The target is a HemN C-terminal domain-containing protein from Chloroflexota: MRAIDDSSVKYAAVLRLLQIWKQLPESDLSRMLRQYYLITDDFREMEDQGLLTMTFVGDEYLINTTTLGRLWLEQYSSEGNSNVI

The starting binder is a 125-residue nanobody: DVQLVESGGGLVQAGGSLRLSCAASGFTFSSYIMYWGRQAPGKGREWVSGIHGSGSYSAYASSVKGRFTISRDNAKNTLYLQMNNLKPEDTALYYCAKSPGSQSPGYGGDDVDYWGQGTQVTVSS

Predicted structure:
């Protein structure tokens, strides 16, 4: 069982939005999740773990869902953790 | 020249256990997220589990969590699925699959580029 902490809560919030939208600009994710004070390194940390991917298009990163990220969110949610959005 | 070869399937009684293996070749195994998927007769494919290239992170579909364990041995280029407490609804063709990038899979949908032929698991009631 994974312990609940600030990183897990941030990850779940990002992945829930990506479950709905599939792809969002980094700027949109940061604005929609303003309470978590997300910066580019937070998304890179998730990408390094395979939970999402980042694609640079134009002048910003687009953040994309992955199968591993969707499985992670399903597991997180089934462990009784509350929704954070 | 990427090859994924599954083995370890078979017929087992409900409540039993099986361990599936997937031998990988033709790529740097440790650099890629790997998945197990399954397809029951007459049904769509579903993802069962996934594991990070390092082996440090894994996740499971809710239908198998607590019963199945994904693991990898990067020295042997082999992916495993330990399946315990098997149920008739676990009957399916099980296949392993490779992510397309070194931990940066492509946009959208299914983020895999190669999968094996599969190994049949049949769970009798």
């Amino acid at each position: 069982m994974r312990a609940i902490d600030d990183s897990s809560v941030k990850y779940a919030a990002v992945l829930r939005l990506l479950q709905i939208w599939k792809q969002l600009p980094e700027s949109d994710l940061s604005r929609m999740l303003r309470q978590y004070y997300l910066i580019t390194d937070d998304f890179r940390e998730m990408e390094d773990q395979g939970l999402l991917t980042m694609t640079f298009v134009g002048d910003e990163y687009l953040i994309n869902t992955t199968t591993l990220g969707r499985l992670w969110l399903e597991q997180y949610s089934s462990e009784g953790n509350s929704n954070v959005i | 020249d990427v090859q994924l070869v599954e083995s370890g399937g078979g017929l087992v009684q409900a409540g039993g256990s099986l361990r599936l293996s997937c031998a990988a070749s033709g790529f740097t195994f440790s650099s890629y997220i790997m998945y197990w998927g399954r397809q029951a007769p007459g049904k769509g494919r579903e993802w069962v589990s996934g594991i990070h290239g390092s082996g440090s992170y894994s996740a499971y579909a809710s239908s198998v969590k607590g019963r199945f364990t994904i693991s990898r041995d990067n020295a042997k280029n082999t992916l495993y699925l330990q399946m315990n407490n098997l149920k008739p609804e676990d009957t399916a063709l099980y296949y392993c699959a490779k992510s397309p990038g070194s931990q940066s899979p492509g946009y959208g949908g299914d983020d895999v580029d190669y999968w094996g032929q599969g190994t049949q698991v049949t769970v009798s009631s």

The site is largely helical, with target Leu68, Leu71 and Trp72 forming a hydrophobic patch among polar residues such as Gln49, Thr67, Arg70 and Gln75. All three CDR loops of the nanobody meet it, as does part of the framework. Numbering is sequential along each chain and follows no antibody scheme. Every structure and binding verdict here is computed, not measured. Each variant is made from the best design so far, called the reference, and compared with it.

Would we expect to regret ordering Gly50Val/Tyr57Ser?

Result: Probably; predicted binding gets worse. In the reference, binder Gly50 grazes target Leu68 and Leu71, while binder Tyr57, also in CDR2, rests against target Gln49. The variant cannot be placed reliably. Valine may crowd the leucines, or serine may give up useful packing.

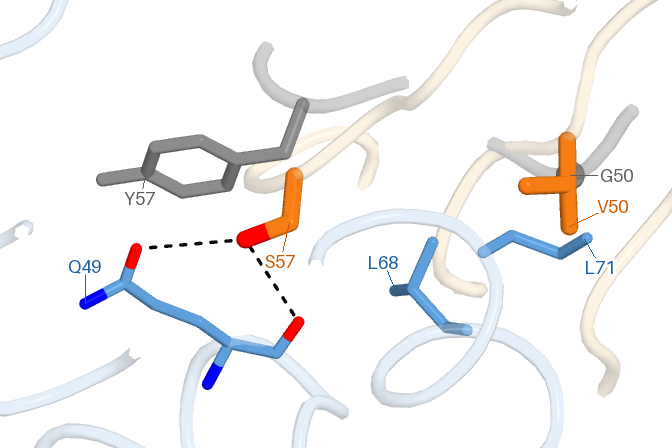
Gly50Val/Tyr57Ser, with old side chains in gray, new ones in orange, and target Gln49, Leu68 and Leu71 in blue. Dashes in these pictures mark polar contacts in a single prediction; some don't hold up in repeat predictions, and the text doesn't count them.

Which label fits Gln103Tyr/Pro105Ser: beneficial, detrimental or neutral?

Result: Neutral, by prediction. CDR3 position 103 makes no lasting contact with either side chain. Binder Pro105 brushes target Thr53, and serine adds only equally faint contacts with target Thr55 and Asn64. The starting design remains the reference.

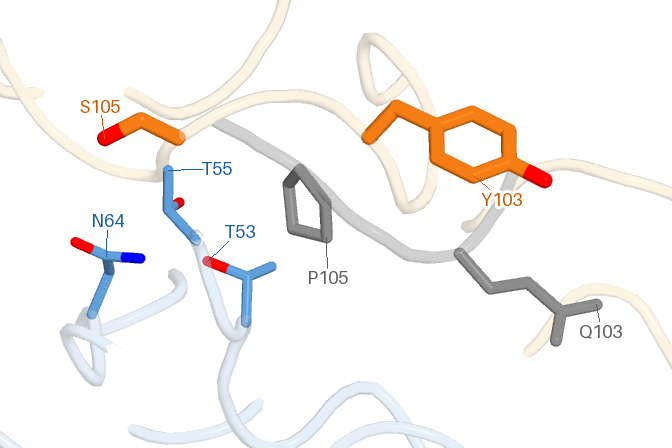
Gln103Tyr/Pro105Ser with target Thr53, Thr55 and Asn64, the old binder overlaid on the new pose.

Is it fair to say that Ile51Leu/Asp111Glu outperforms the reference?

Result: Yes, it is predicted to bind better. Binder position 51 only skims target Leu68, before and after. In CDR3, Asp111 lies against target Thr66 and Thr67 and hydrogen-bonds to the latter, whereas the longer glutamate finds no steady partner. Binder Ser62 also loses its hydrogen bonds to target Glu74, and binder Tyr107 leaves target Gln23. A new salt bridge from binder Asp110 to target Arg70 may compensate, though the contacts do not clearly explain the gain. Both replacements are carried forward.

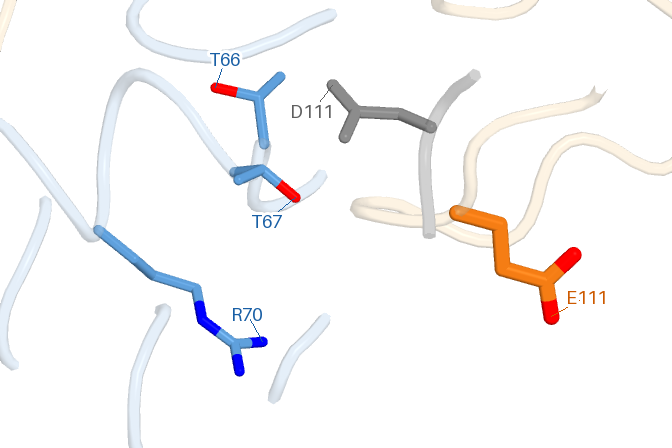
Asp111Glu with target Thr66, Thr67 and Arg70.

Where does Leu51Ile/Ser102Asp belong: stronger binder, weaker binder or no change?

Result: A far weaker binder in the model, with no dependable pose. Binder Leu51 has only marginal contact with target Leu68, and Ser102 in CDR3 has none that persists, so lost contacts explain little. The added negative charge may be unwelcome at a site with several acidic residues, or leucine may support CDR2 better.

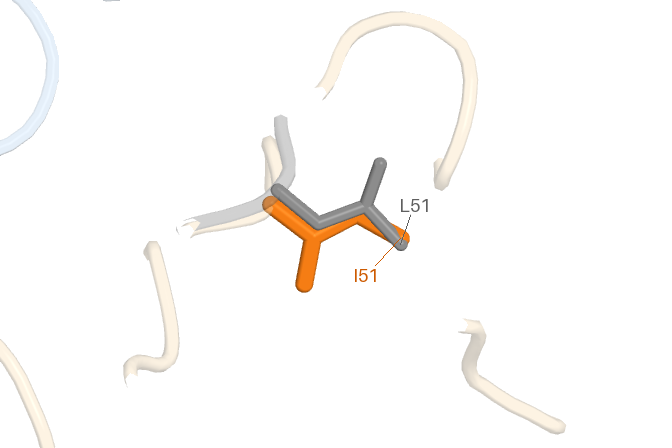
Leu51Ile, with no target residue near enough to draw.

Does Gln103Tyr/Glu111Asp make the modelled binder stickier?

Result: Yes, it is predicted to be stickier. Neither old side chain holds the target steadily. Now binder Tyr103 leans on target Asn64, and Asp111 recovers its packing against target Thr66 and Thr67, with hydrogen bonds to the side chain and backbone of Thr67. The shorter acid seems to put its carboxylate at a suitable distance, though either replacement could supply the gain. The new reference is the starting design plus Ile51Leu/Gln103Tyr.

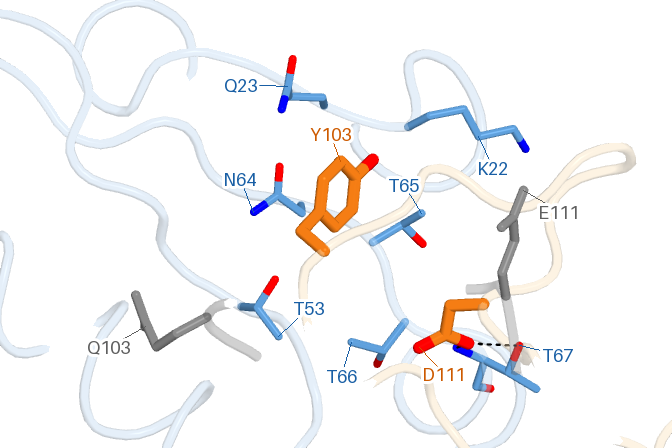
Gln103Tyr/Glu111Asp with target residues including Asn64, Thr66 and Thr67.

Would ordering Tyr103Gly/Pro105Ser be a cause for regret?

Result: Not really; predicted binding is about unchanged. Removing the binder's ring ends its contact with target Asn64, and position 105 has no steady partner either way. Binder Asp111 gains a salt bridge to target Arg70, which may offset the loss. The reference stays.

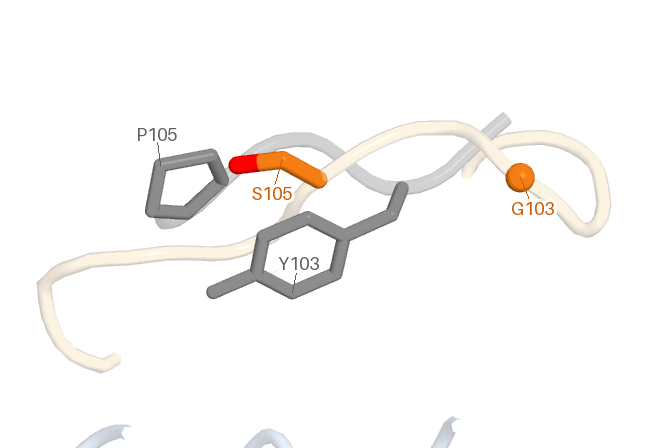
Tyr103Gly/Pro105Ser, the old binder overlaid on the new pose.

Is Ala59Leu/Tyr103Leu beneficial, detrimental or neutral?

Result: Strongly detrimental in the prediction, and no trustworthy pose emerges. In the reference, binder Ala59 in CDR2 nestles against target Leu71 and Trp72, and binder Tyr103 against target Asn64. Since the previous variant tolerates losing that tyrosine, suspicion falls on position 59, where leucine may be too bulky for a space that suits a methyl group.

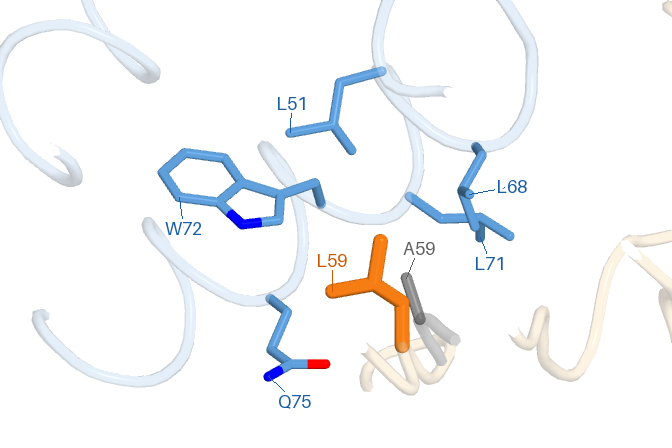
Ala59Leu with target residues including Leu71, Trp72 and Gln75.

Can we say that Ser56Leu/Tyr103Gln outperforms the reference?

Result: No; predicted performance is on par, and neither replacement is kept. CDR2 position 56 has no lasting contact as serine or leucine, and glutamine at 103 gives up the packing on target Asn64. That contact again appears to be worth little.

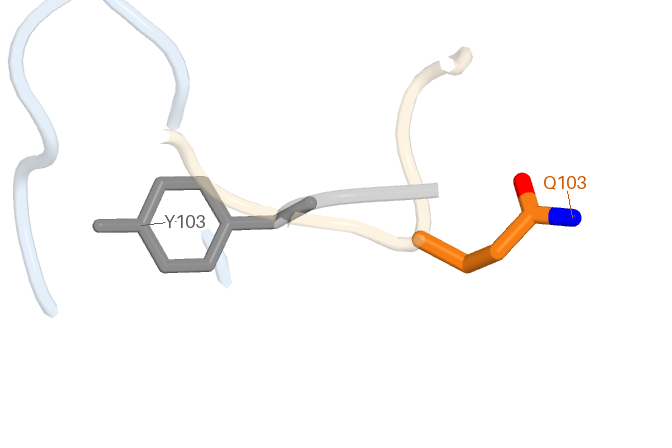
Tyr103Gln, the old binder overlaid on the new pose.

Which bin takes Tyr35Lys/Gly109Asn: stronger, weaker or no change?

Result: Much weaker, as computed, with no reliable pose. Binder Tyr35 in CDR1 covers target Thr67 and Leu68 and hydrogen-bonds to the Leu68 backbone, while the backbone of binder Gly109 bonds to target Arg70. Lysine substitutes a flexible, charged chain for a flat ring, and asparagine may disturb a CDR3 shape that glycine allows. Either could be responsible.

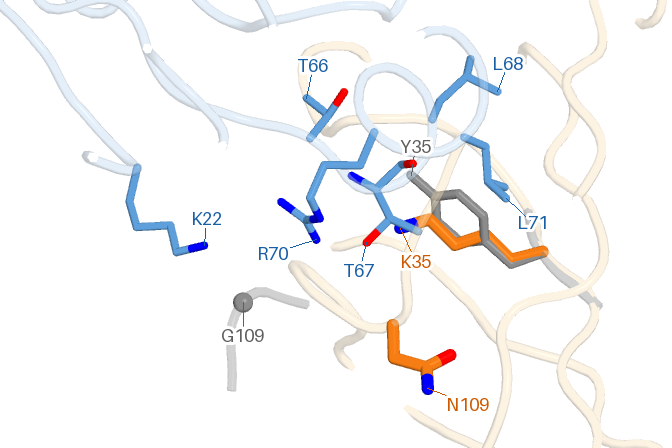
Tyr35Lys/Gly109Asn overlaid on the reference pose, with target residues including Thr67, Leu68 and Arg70.

Should we expect a stickier binder from Gly50Val/Tyr103Asn?

Result: No, it is predicted to be far less sticky and finds no convincing placement. The reference has binder Gly50 just touching target Leu68 and Leu71, and binder Tyr103 on target Asn64. Valine at 50 has now fared poorly alongside two different replacements, suggesting that glycine's contribution is to leave room.

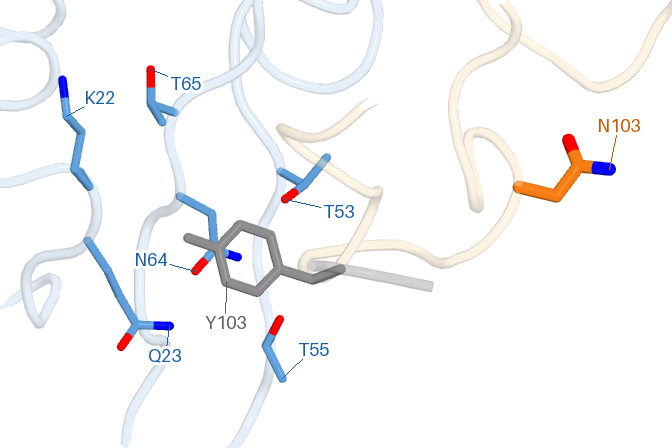
Tyr103Asn overlaid on the reference pose, with target residues including Thr53, Thr55 and Asn64.

Is Ala59Leu/Asp111Gln an order we would regret?

Result: Probably; predicted binding is far worse, and the pose is uncertain. Leucine again replaces the small binder residue facing target Leu71 and Trp72, while a longer, neutral glutamine replaces the aspartate bonded to target Thr67. Crowding at 59 would fit both leucine variants, but neither isolates it.

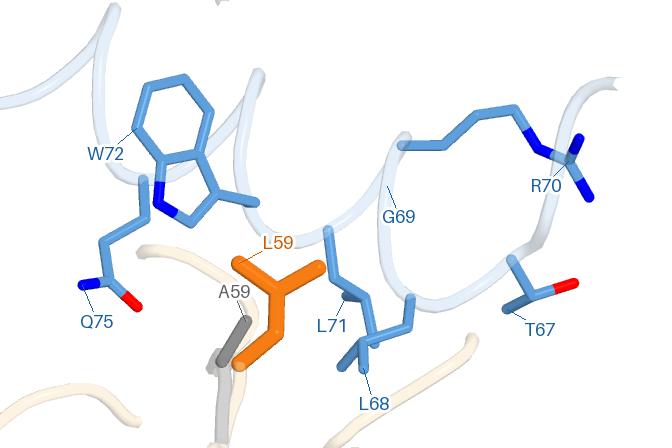
Ala59Leu overlaid on the reference pose, with target residues including Leu68, Leu71 and Trp72.

How should we label Pro100Leu/Pro105Ser: beneficial, detrimental or neutral?

Result: Beneficial, the model predicts. Binder position 100 makes no steady contact before or after, and Ser105 gains only a light touch on target Thr53 and Thr55, so the contacts hardly account for it. Removing two prolines may let CDR3 settle differently. Pro105Ser also appears in two neutral variants, so it may not suffice alone. Both replacements enter the reference.

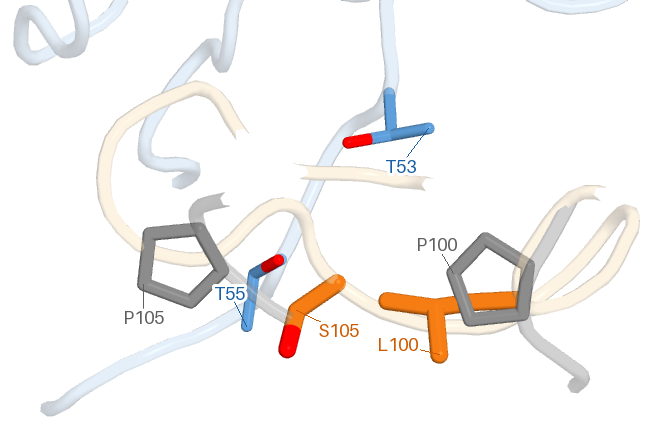
Pro100Leu/Pro105Ser with target Thr53 and Thr55, the old binder overlaid on the new pose.

Does Ser102Asn outperform the reference?

Result: Yes, predicted binding improves, and this time one replacement earns the credit. Binder Ser102 has no steady contact, and asparagine merely brushes target Glu47. Elsewhere, however, binder Tyr103 gains a hydrogen bond to target Asp48, binder Ser105 gains one to target Thr53, and binder Lys65 forms a salt bridge with target Glu79, as in the starting design. The effect therefore looks indirect, perhaps through loop shape. A neutral amide may also suit this acidic neighborhood better than the aspartate tried earlier. Asn102 is kept.

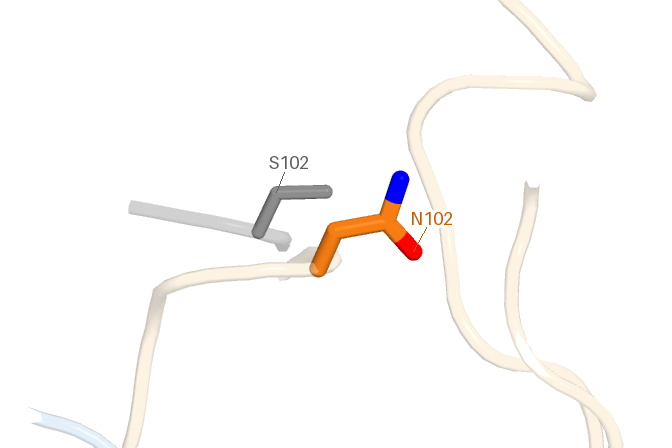
Ser102Asn, with no target residue near enough to draw.

How would you sort Gly109Asp/Asp111Asn: stronger, weaker or no change?

Result: Far weaker, by prediction. Binder position 109 trades its backbone hydrogen bond to target Arg70 for a glancing contact with target Thr65. Binder Asn111, though similar in size to aspartate, keeps no hold on target Thr66 or Thr67. Binder Ser105 also loses its hydrogen bonds to target Thr53 and the Thr65 backbone, and binder Ile33 parts from target Gly50. An acid two positions away seems no substitute for the original arrangement.

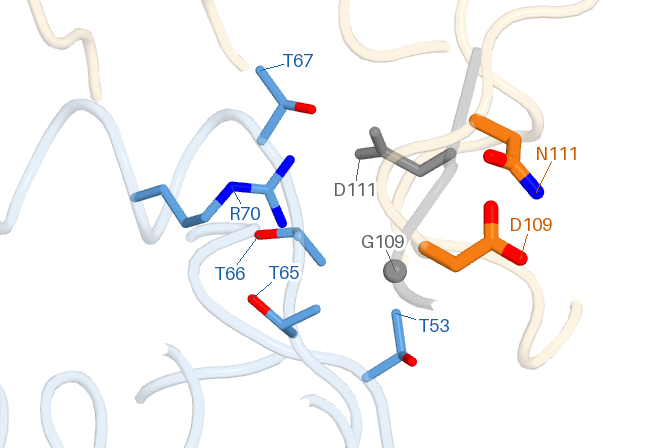
Gly109Asp/Asp111Asn with target Thr53, Thr65, Thr66, Thr67 and Arg70.

Is the modelled binder stickier with Gly50Phe/Gly108Leu?

Result: No, much less sticky in the prediction, with no credible pose. In the reference, binder Gly50 skims target Leu68 and Leu71, and binder Gly108 skims target Lys22. A phenyl ring probably overfills the space at 50, although leucine could also distort CDR3.

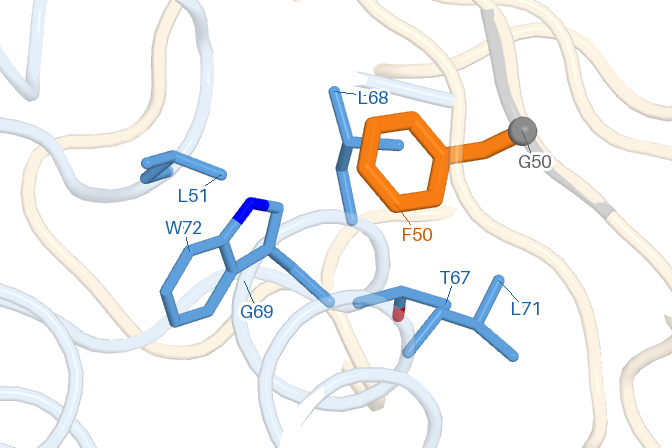
Gly50Phe overlaid on the reference pose, with target residues including Leu68, Leu71 and Trp72.

Would we regret ordering Gly50Leu/Tyr103Phe?

Result: Probably; computed binding is far worse, and the complex cannot be modelled with confidence. Binder Tyr103 now lies against target Glu47 and hydrogen-bonds to target Asp48, and phenylalanine lacks the hydroxyl for that bond. Leucine at 50 meanwhile adds bulk beside target Leu68 and Leu71. Both may contribute.

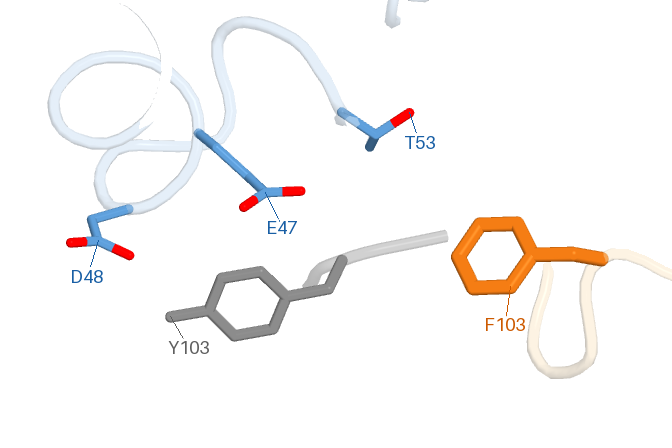
Tyr103Phe overlaid on the reference pose, with target Glu47, Asp48 and Thr53.

The best design overall carries Ile51Leu/Pro100Leu/Ser102Asn/Gln103Tyr/Pro105Ser. It has a confidently modelled interface and is predicted to bind far better than the start.

Its sequence is: DVQLVESGGGLVQAGGSLRLSCAASGFTFSSYIMYWGRQAPGKGREWVSGLHGSGSYSAYASSVKGRFTISRDNAKNTLYLQMNNLKPEDTALYYCAKSLGNYSSGYGGDDVDYWGQGTQVTVSS

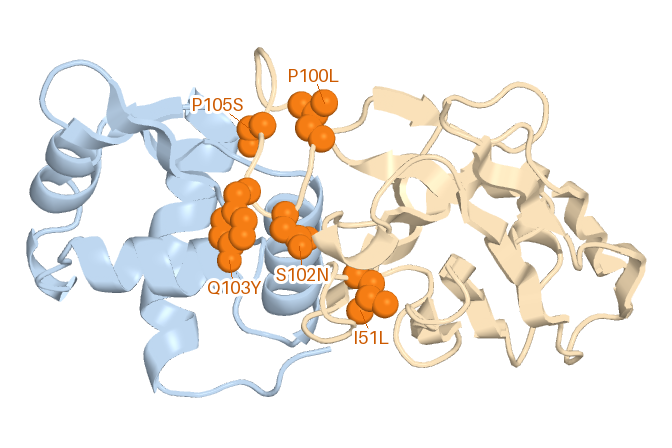
The final complex, with the target in pale blue, the binder in pale orange, and side chains that differ from the start as orange spheres.

What, then, does this target want? Against its Leu68, Leu71 and Trp72, the predictions favor a close fit built from hydrophobic and aromatic binder residues, Ile33, Tyr35 and Trp47, with small ones at Gly50 and Ala59. Around that core, binder His52 and Tyr57 meet target Gln49, the backbone of binder Tyr60 bonds to target Gln75, and binder Lys65 pairs with target Glu79.

In CDR3, they favor well-placed polar groups: the Gly109 backbone for target Arg70, a short acid at 111 for target Thr67, and hydroxyls at 103 and 105 for target Asp48 and Thr53. Those last two bonds appear once binder Asn102 is present, so a residue at the very edge of the interface can matter.

The predictions argue against added bulk at binder positions 50 and 59, and more tentatively against an acid at 102 or the loss of Tyr35 or Gly109. All these warnings come from paired replacements. The best supported is position 50, where every variant with a larger side chain is predicted to bind worse.